The target was a pilin from Gammaproteobacteria, possibly a single domain of the protein: MAKSQVSRAVSESGSLKTVIEDCLNNGKTTVGEAAGECAIGATGSNILDGAAQSGETLAAGTGVPQVTLANTGAATIVATFGNSASTALKSTPTTVTWTRTTDGTWTCESTAAEKYNSSACPAA

The starting binder was a nanobody of 115 residues: QVQLQESGGGLVQAGGSLRLSCAVSGIDAEDYFNYWYRQAPGKQRELVAIILGLDNTAYADSAKGRFTISRDNTKNTVYLQMDNLKPEDTAVYYCNARRRKTEYWGQGTQVTVSS

Modelled complex:
């Protein structure tokens, strides 16, 4: 259960890389719903915590990854386990983090126990 | 040499506040994930809070709404603001910096909350 949920969180959060790249290419470095801001448009996940960041309506019992942008081109996507996630992932705070460097390289790191992680998103 | 040095612990009455500091030298704290752990007598060490890249944070359920992790990059220092303290928060608090295969620990600071 926990290993597949970590993999799912990696996928769900990683799918947001495209909208972030589009936002940064258009000079949008603030997440939000106002004109000139980056609208993330994330779909709620029943294994994550996190409030909508750009006006999305989330189903009860769901959350979204949290996106932060910097005007340097750096970015992070942080998926925090919650809601219906396995207790193995909720008994201690557990995150999957995608990090974009200023030169546009993305990496993934997980704070989950190593046995739940894949090589695509190794332990932090 | 890399050094993480906690301070700010002490005795406080229930309902009170403390701010713990973790002074980091030898590395830039912002290049790492920074953690606060605590260990009460006879218990296993538990994660309290994480601060990640671009100041994203995560908290244990026992800490949510009462504790705030932060980082001041100009002072290379990680903080844990602890409000509305309870006797159950009594523990040695440790800071930790971790990225990939590299991990550093502080030596800990005692927090004691009296009723």
């Amino acid at each position: 259960m926990a290993k597949s949920q970590v993999s799912r969180a990696v996928s769900e959060s990683g799918s947001l890389k495209t909208v972030i790249e589009d936002c940064l290419n258009n000079g949008k470095t603030t997440v939000g719903e106002a004109a000139g801001e980056c609208a993330i448009g994330a779909t709620g996940s029943n294994i994550l915590d996190g409030a909508a960041q750009s006006g999305e309506t989330l189903a009860a019992g769901t959350g979204v990854p949290q996106v932060t942008l910097a005007n340097t081109g750096a970015a992070t996507i942080v998926a925090t386990f919650g809601n219906s996630a396995s207790t193995a992932l909720k008994s201690t705070p557990t995150t999957v983090t995608w990090t974009r460097t200023t030169d546009g390289t993305w990496t993934c790191e997980s704070t989950a126990a190593e046995k739940y992680n894949s090589s695509a998103c190794p332990a932090a | 040499q890399v050094q993480l040095q906690e301070s700010g612990g002490g005795l406080v009455q229930a309902g009170g506040s403390l701010r713990l500091s973790c002074a980091v030298s030898g590395i830039d704290a912002e290049d790492y994930f920074n953690y606060w752990y605590r260990q009460a007598p006879g218990k296993q060490r538990e994660l309290v809070a994480i601060i990640l890249g671009l100041d994203n944070t995560a908290y244990a359920d026992s800490a949510k709404g009462r504790f705030t992790i932060s980082r001041d990059n100009t002072k290379n220092t990680v903080y844990l603001q602890m409000d509305n303290l309870k006797p159950e928060d009594t523990a040695v608090y440790y800071c930790n910096a971790r990225r990939r295969k590299t991990e550093y620990w502080g030596q800990g600071t005692q927090v004691t909350v009296s009723s």

The site was a threonine-rich face of the pilin. Its strands supplied T68, T76, T95, T97 and T99, along with the hydrophobic V78 and the acidic E109, while loops contributed P93, T111 and the last residue, A124. Residues are numbered sequentially along each chain, not by an antibody scheme. All structures and binding changes described here were computed, not measured. Each mutant carried one or two swaps in the nanobody and was compared with the baseline, the best design up to that point.

The first mutant combined L52D and G53A in CDR2. L52 had rested on the pilin's V78 and T95, and G53 had grazed its T76. The pair was predicted to weaken binding greatly, and no reliable complex emerged. Burying a carboxylate against valine was a likely cost, although the two swaps could not be separated.

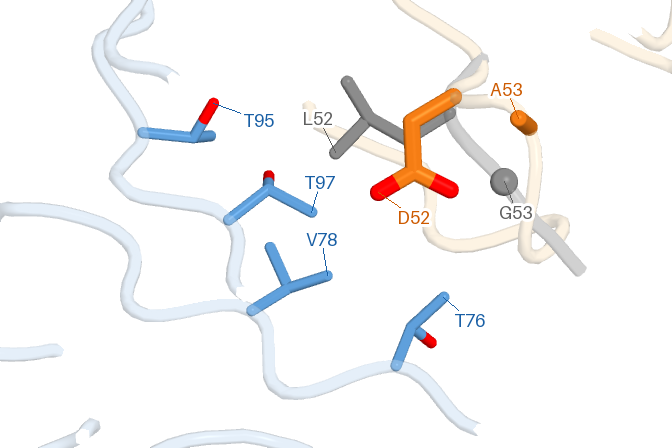
L52D and G53A overlaid on the earlier pose by pilin T76, V78, T95 and T97, with old side chains gray, new ones orange and target residues blue. In every panel, a dashed line is a polar contact in that particular model; the text follows the consensus of the predictions, so the two can differ.

R99N replaced a CDR3 arginine that lay against the target's E109 and formed a salt bridge with it. This mutant ranked far worse, with no dependable pose. Asparagine is short and neutral, so the loss of the ion pair probably mattered.

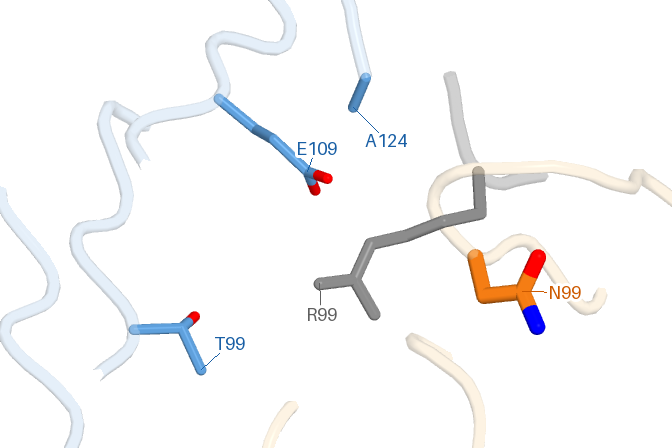
R99N with pilin T99, E109 and A124.

The neighboring arginine, which packed against the pilin's A124, was changed by R98K. The swap was expected to reduce affinity, and the binder's placement became uncertain. Lysine kept the charge, suggesting that arginine's reach or its flat guanidinium group also counted.

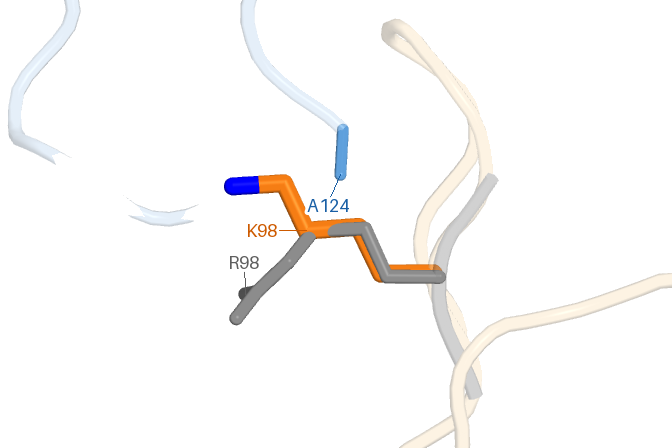
R98K beside pilin A124.

R98I put a branched hydrocarbon in place of the same A124 contact. Predicted binding was much worse, again without a settled pose. A hydrophobic side chain might seem a natural partner for alanine, but it apparently could not do the arginine's job.

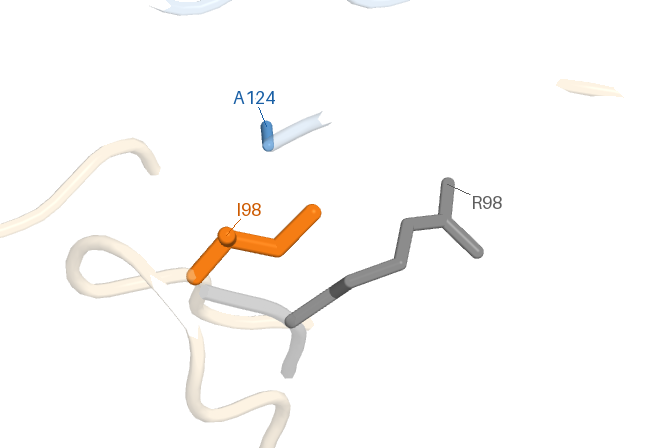
R98I beside pilin A124.

Next came Y35W with N56G. In CDR1, Y35 had only brushed the target's T111 and A124, whereas N56 in CDR2 had hydrogen-bonded to its T68 and T76 and leaned on V78. Together the swaps were expected to hurt badly. No credible complex was found. Glycine has no side chain to make those bonds, though the bulkier tryptophan may have shared the blame.

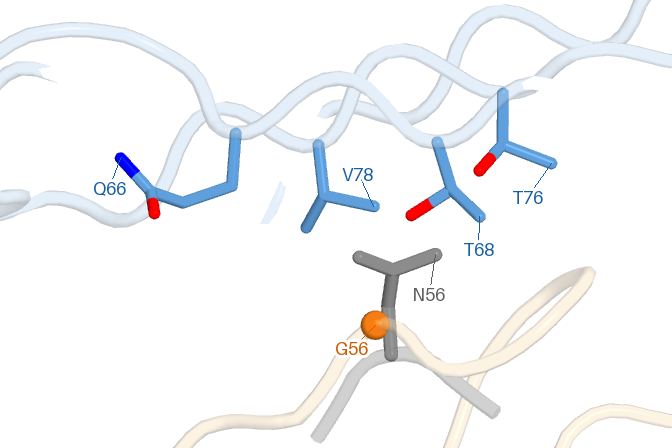
N56G with pilin Q66, T68, T76 and V78.

K101G removed a CDR3 lysine that had no steady contact with the pilin. This mutant was predicted to bind better and became the baseline. The glycine made no lasting contact either, so the contacts did not explain the gain. It may have let the loop turn more easily next to its arginines.

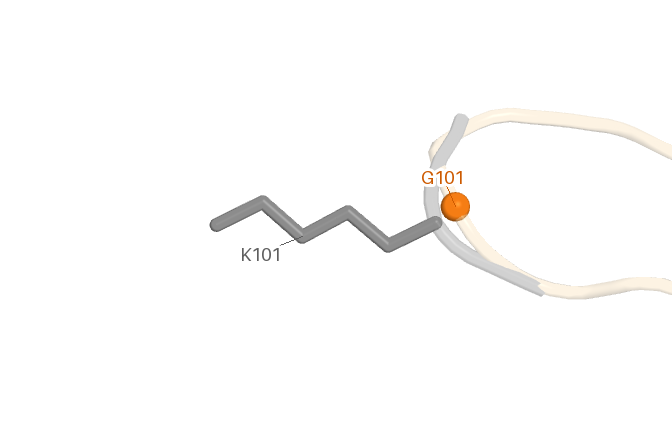
K101G, with no pilin residue near enough to be drawn.

N56Y and R99Y then placed tyrosines at the asparagine that bonded to target T68 and T76 and the arginine that paired with target E109. The mutant ranked far below the baseline and could not be placed with confidence. Tyrosine can hydrogen-bond, but it probably reproduced neither the compact fit of the amide nor the attraction of a positive charge.

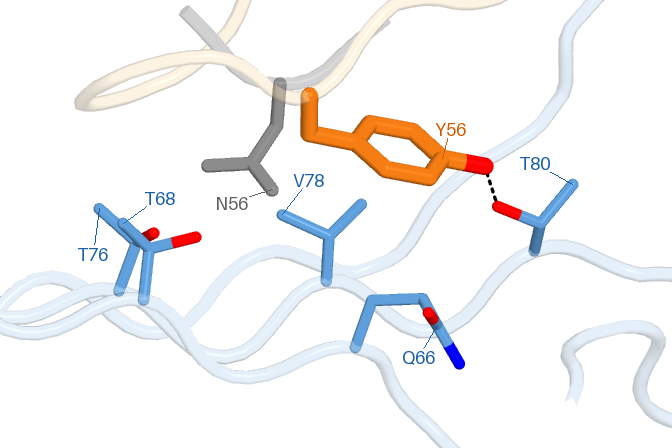
N56Y with pilin Q66, T68, T76, V78 and T80.

Y35R and R98E altered two residues at the edge of the interface. Y35 skimmed the pilin's T111 and A124, and in this baseline R98 only grazed A124. A large drop in affinity was predicted, with no trustworthy pose. Reversing a charge in a loop that faced acidic E109 was a plausible cause, but the new arginine at 35 could also have interfered.

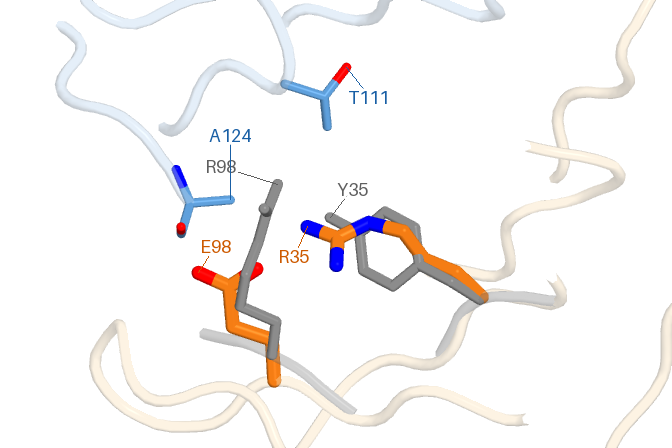
Y35R and R98E overlaid on the earlier pose, near pilin T111 and A124.

R98T changed that light contact with the target's A124 on its own. It too was predicted to weaken binding sharply, leaving the complex ill defined. So faint a contact hardly accounted for the loss, and the arginine may instead have supported the shape or overall charge of CDR3.

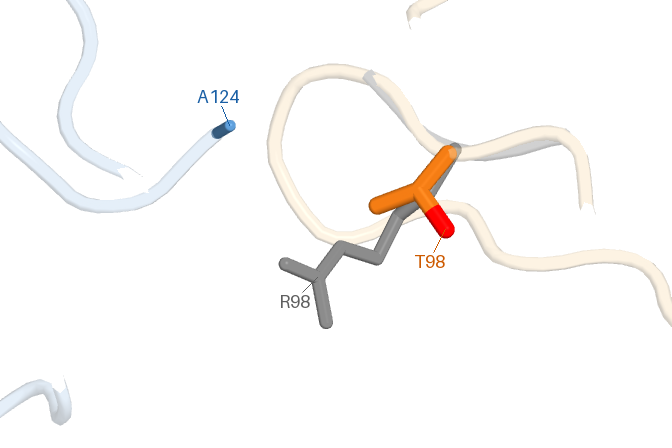
R98T beside pilin A124.

E103Q neutralized a CDR3 glutamate that did not steadily touch the pilin. The mutant ranked much worse and yielded no reliable pose. No lost target contact explained this. One possibility was that the carboxylate helped organize the nearby arginines within the binder.

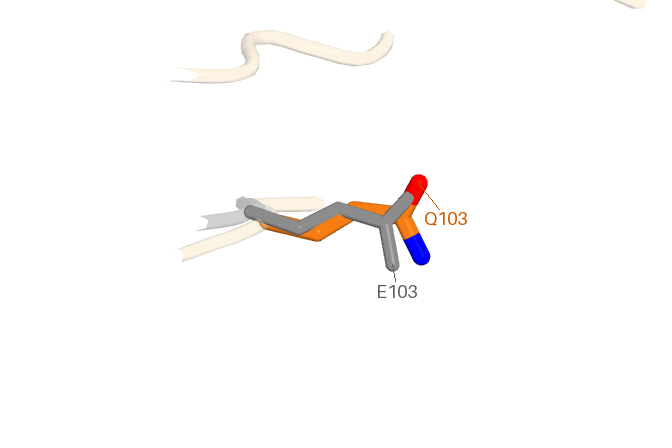
E103Q overlaid on the earlier pose, with no pilin residue close enough to show.

L52N exchanged the leucine lying on target V78 and T95 for an amide of similar size. It was expected to reduce affinity severely, and no convincing complex formed. Since the polar replacement had no charge and came alone, the result suggested that this patch called for a hydrophobic partner.

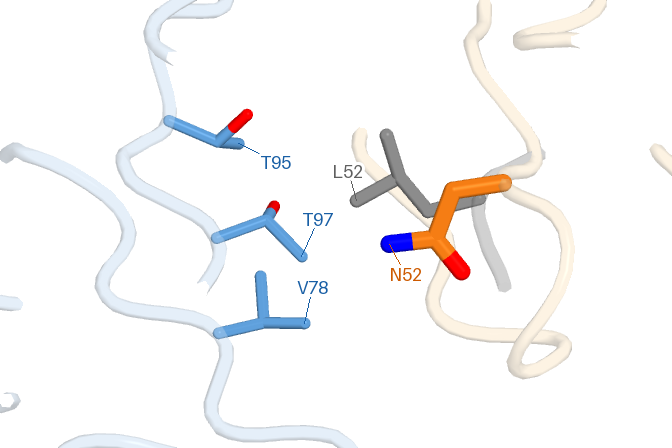
L52N overlaid on the earlier pose, with pilin V78, T95 and T97.

F33Y was paired with R98N. The CDR1 phenylalanine had packed against the pilin's T97, E109 and A124, while the arginine had just reached A124. The mutant was predicted to bind far worse, and its pose was unresolved. The earlier swaps at 98 made the asparagine a sufficient explanation, leaving the tyrosine's effect unknown.

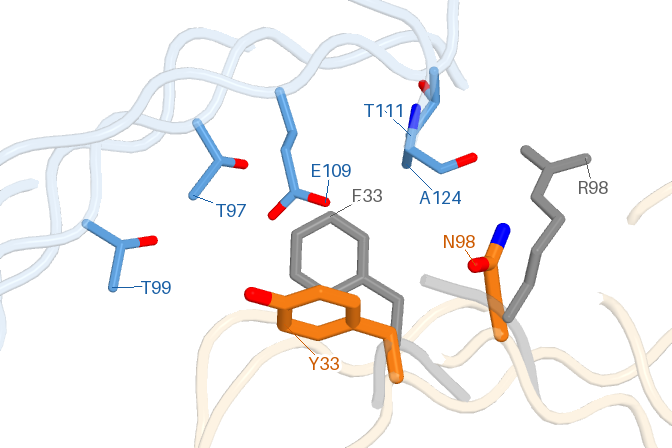
F33Y and R98N overlaid on the earlier pose, with pilin T97, T99, E109, T111 and A124.

G53P stiffened CDR2 where glycine had lightly touched the target's T76. This swap ranked worse. Proline made the same faint contact, while the binder's L52 lost its packing on pilin T95. The ring may have constrained the loop without offering any useful interaction in return.

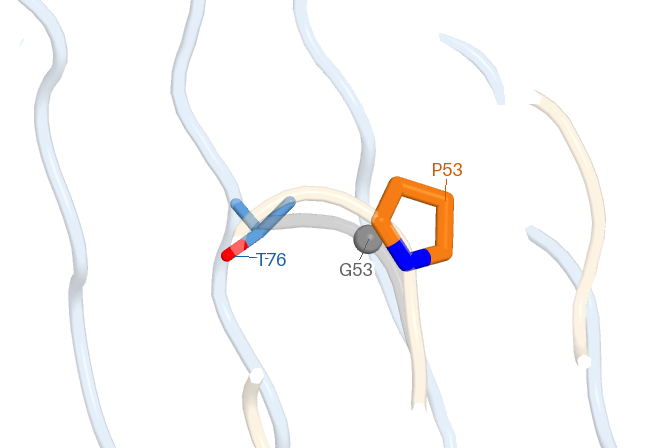
G53P beside pilin T76.

G53P was then combined with F33Y, changing both the glycine near target T76 and the ring on target T97, E109 and A124. This combination was also expected to hurt. Y33 hydrogen-bonded to E109 and packed on E109, T111 and A124, but left T97. Elsewhere, the binder's I50 gained packing on pilin P93, and L52 again lost T95. The added hydrogen bond was evidently not enough to rescue the proline mutant.

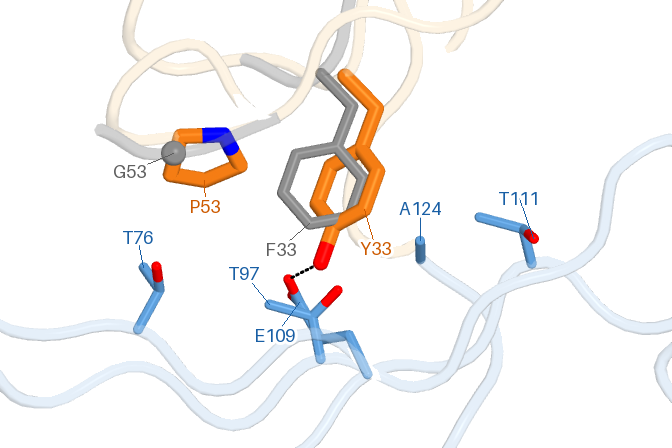
F33Y and G53P with pilin T76, T97, E109, T111 and A124.

D31S and A58V came together. D31 in CDR1 had no steady partner on the pilin, and A58 in CDR2 had barely reached its P93 and T95. The pair was predicted to strengthen binding, and both swaps joined K101G in the baseline. S31 made no steady contact, whereas V58 packed on T95, which L52 no longer did. Valine may have covered the threonine better, though removing a negative charge at 31 could also have helped.

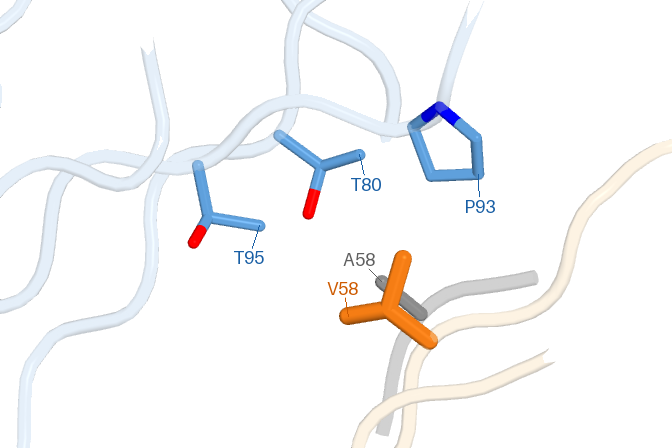
A58V with pilin T80, P93 and T95.

Y59D was tested with R98K. Y59 in CDR2 had grazed the target's P93, and R98 in the new baseline packed on its A124. The mutant ranked far worse. Both contacts survived the swaps, so they did not explain the loss. Lysine had already ranked worse alone, and replacing the tyrosine with a charged residue may have disturbed the binder's own packing.

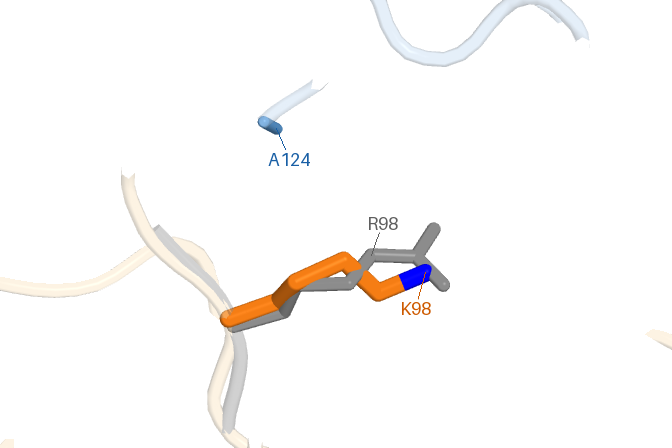
R98K next to pilin A124.

F33Y was next joined by N34A. F33 still lay on pilin T97, E109 and A124, while N34 had no steady target contact. The swaps were expected to reduce affinity greatly. Y33 hydrogen-bonded to E109 but packed only on A124, and A34 remained out of contact. In the binder's CDR3, R98 lost A124, R99 lost its salt bridge to E109, and R100 lost a backbone hydrogen bond to E109. The hydroxyl may have competed for the glutamate, or losing the asparagine may have shifted the loops.

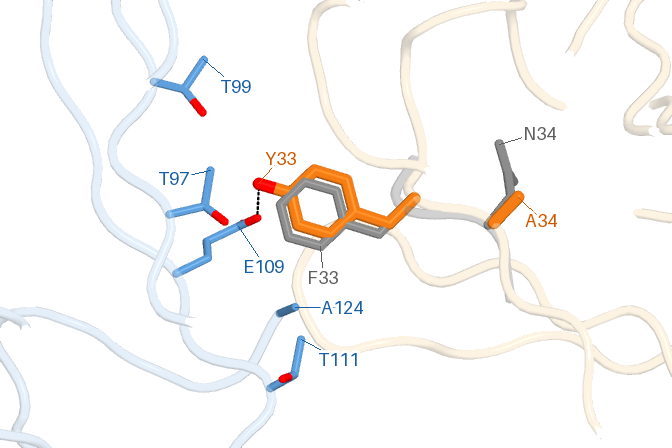
F33Y and N34A with pilin T97, T99, E109, T111 and A124.

G53D added an acidic side chain where glycine had just touched the target's T76. It was expected to enhance affinity and was carried into the baseline. D53 packed against pilin T99 and hydrogen-bonded to it, although this brought it near the like charge of E109. The binder's F33 gained packing on T111, R100 traded its backbone hydrogen bond to E109 for a salt bridge, and R98 lost its packing on A124. The new bonds probably outweighed the repulsion, which the nearby arginines may have softened.

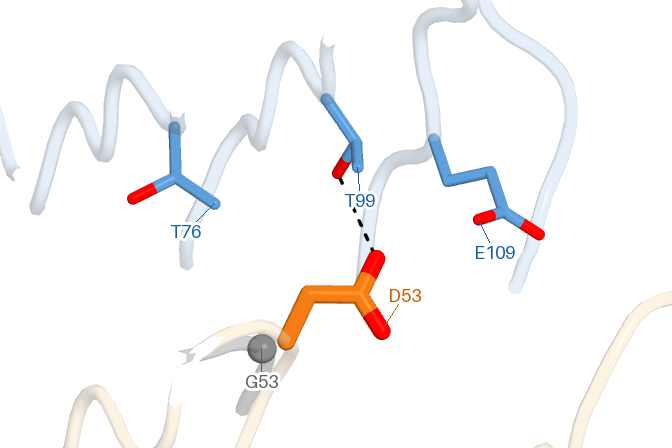
G53D with pilin T76, T99 and E109.

Y59Q and R99Y replaced the tyrosine that brushed pilin P93 and the arginine that formed a salt bridge with pilin E109. The mutant was predicted to bind much worse and had no dependable pose. Loss of the charge at 99 fitted the earlier results there, although Y59Q may have contributed.

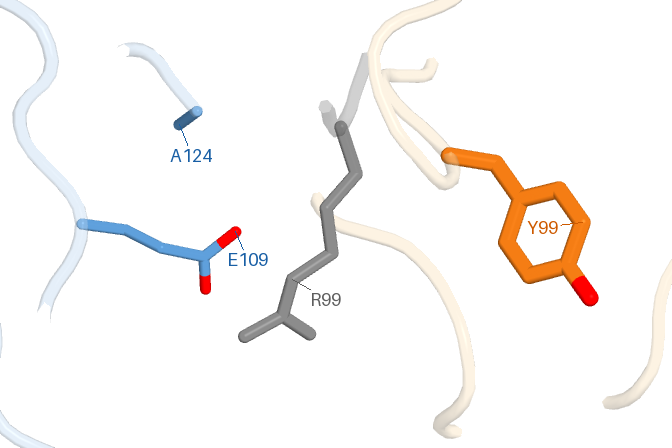
R99Y overlaid on the earlier pose, near pilin E109 and A124.

The best design carried D31S, G53D, A58V and K101G. It ranked far better than the start, and its interface was predicted with confidence. Its sequence was: QVQLQESGGGLVQAGGSLRLSCAVSGIDAESYFNYWYRQAPGKQRELVAIILDLDNTVYADSAKGRFTISRDNTKNTVYLQMDNLKPEDTAVYYCNARRRGTEYWGQGTQVTVSS

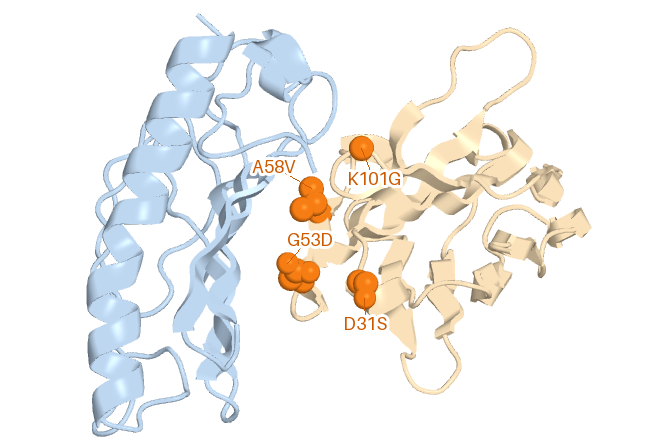
The final complex, with the pilin pale blue, the nanobody pale orange and side chains that differ from the start shown as orange spheres.

The predictions favored a binder that met the pilin's E109 with positive charge, from R99 and R100, while the ring of F33 covered target T97, E109, T111 and A124. Across the strands, they favored hydrophobic side chains, with L52 on target V78, L54 on T68 and A74 to T76, and V58 on T95. Short polar side chains suited the threonine hydroxyls, with the binder's N56 bonding to T68 and T76 and its D53 to T99. Framework residues L47 and A60 completed the interface at the pilin's P93. Of these positions, 47, 54, 60 and 100 were never varied.

The predictions disfavored a polar residue at binder position 52, proline at 53, loss of the charge at 99, and every replacement tried for R98. Swaps of F33, Y35, N56 and Y59 also appeared only in poorer mutants, but always in pairs, so their individual costs remained uncertain. Residues with little or no target contact deserved attention as well, since the predictions favored keeping R98 and E103 and placing glycine at 101.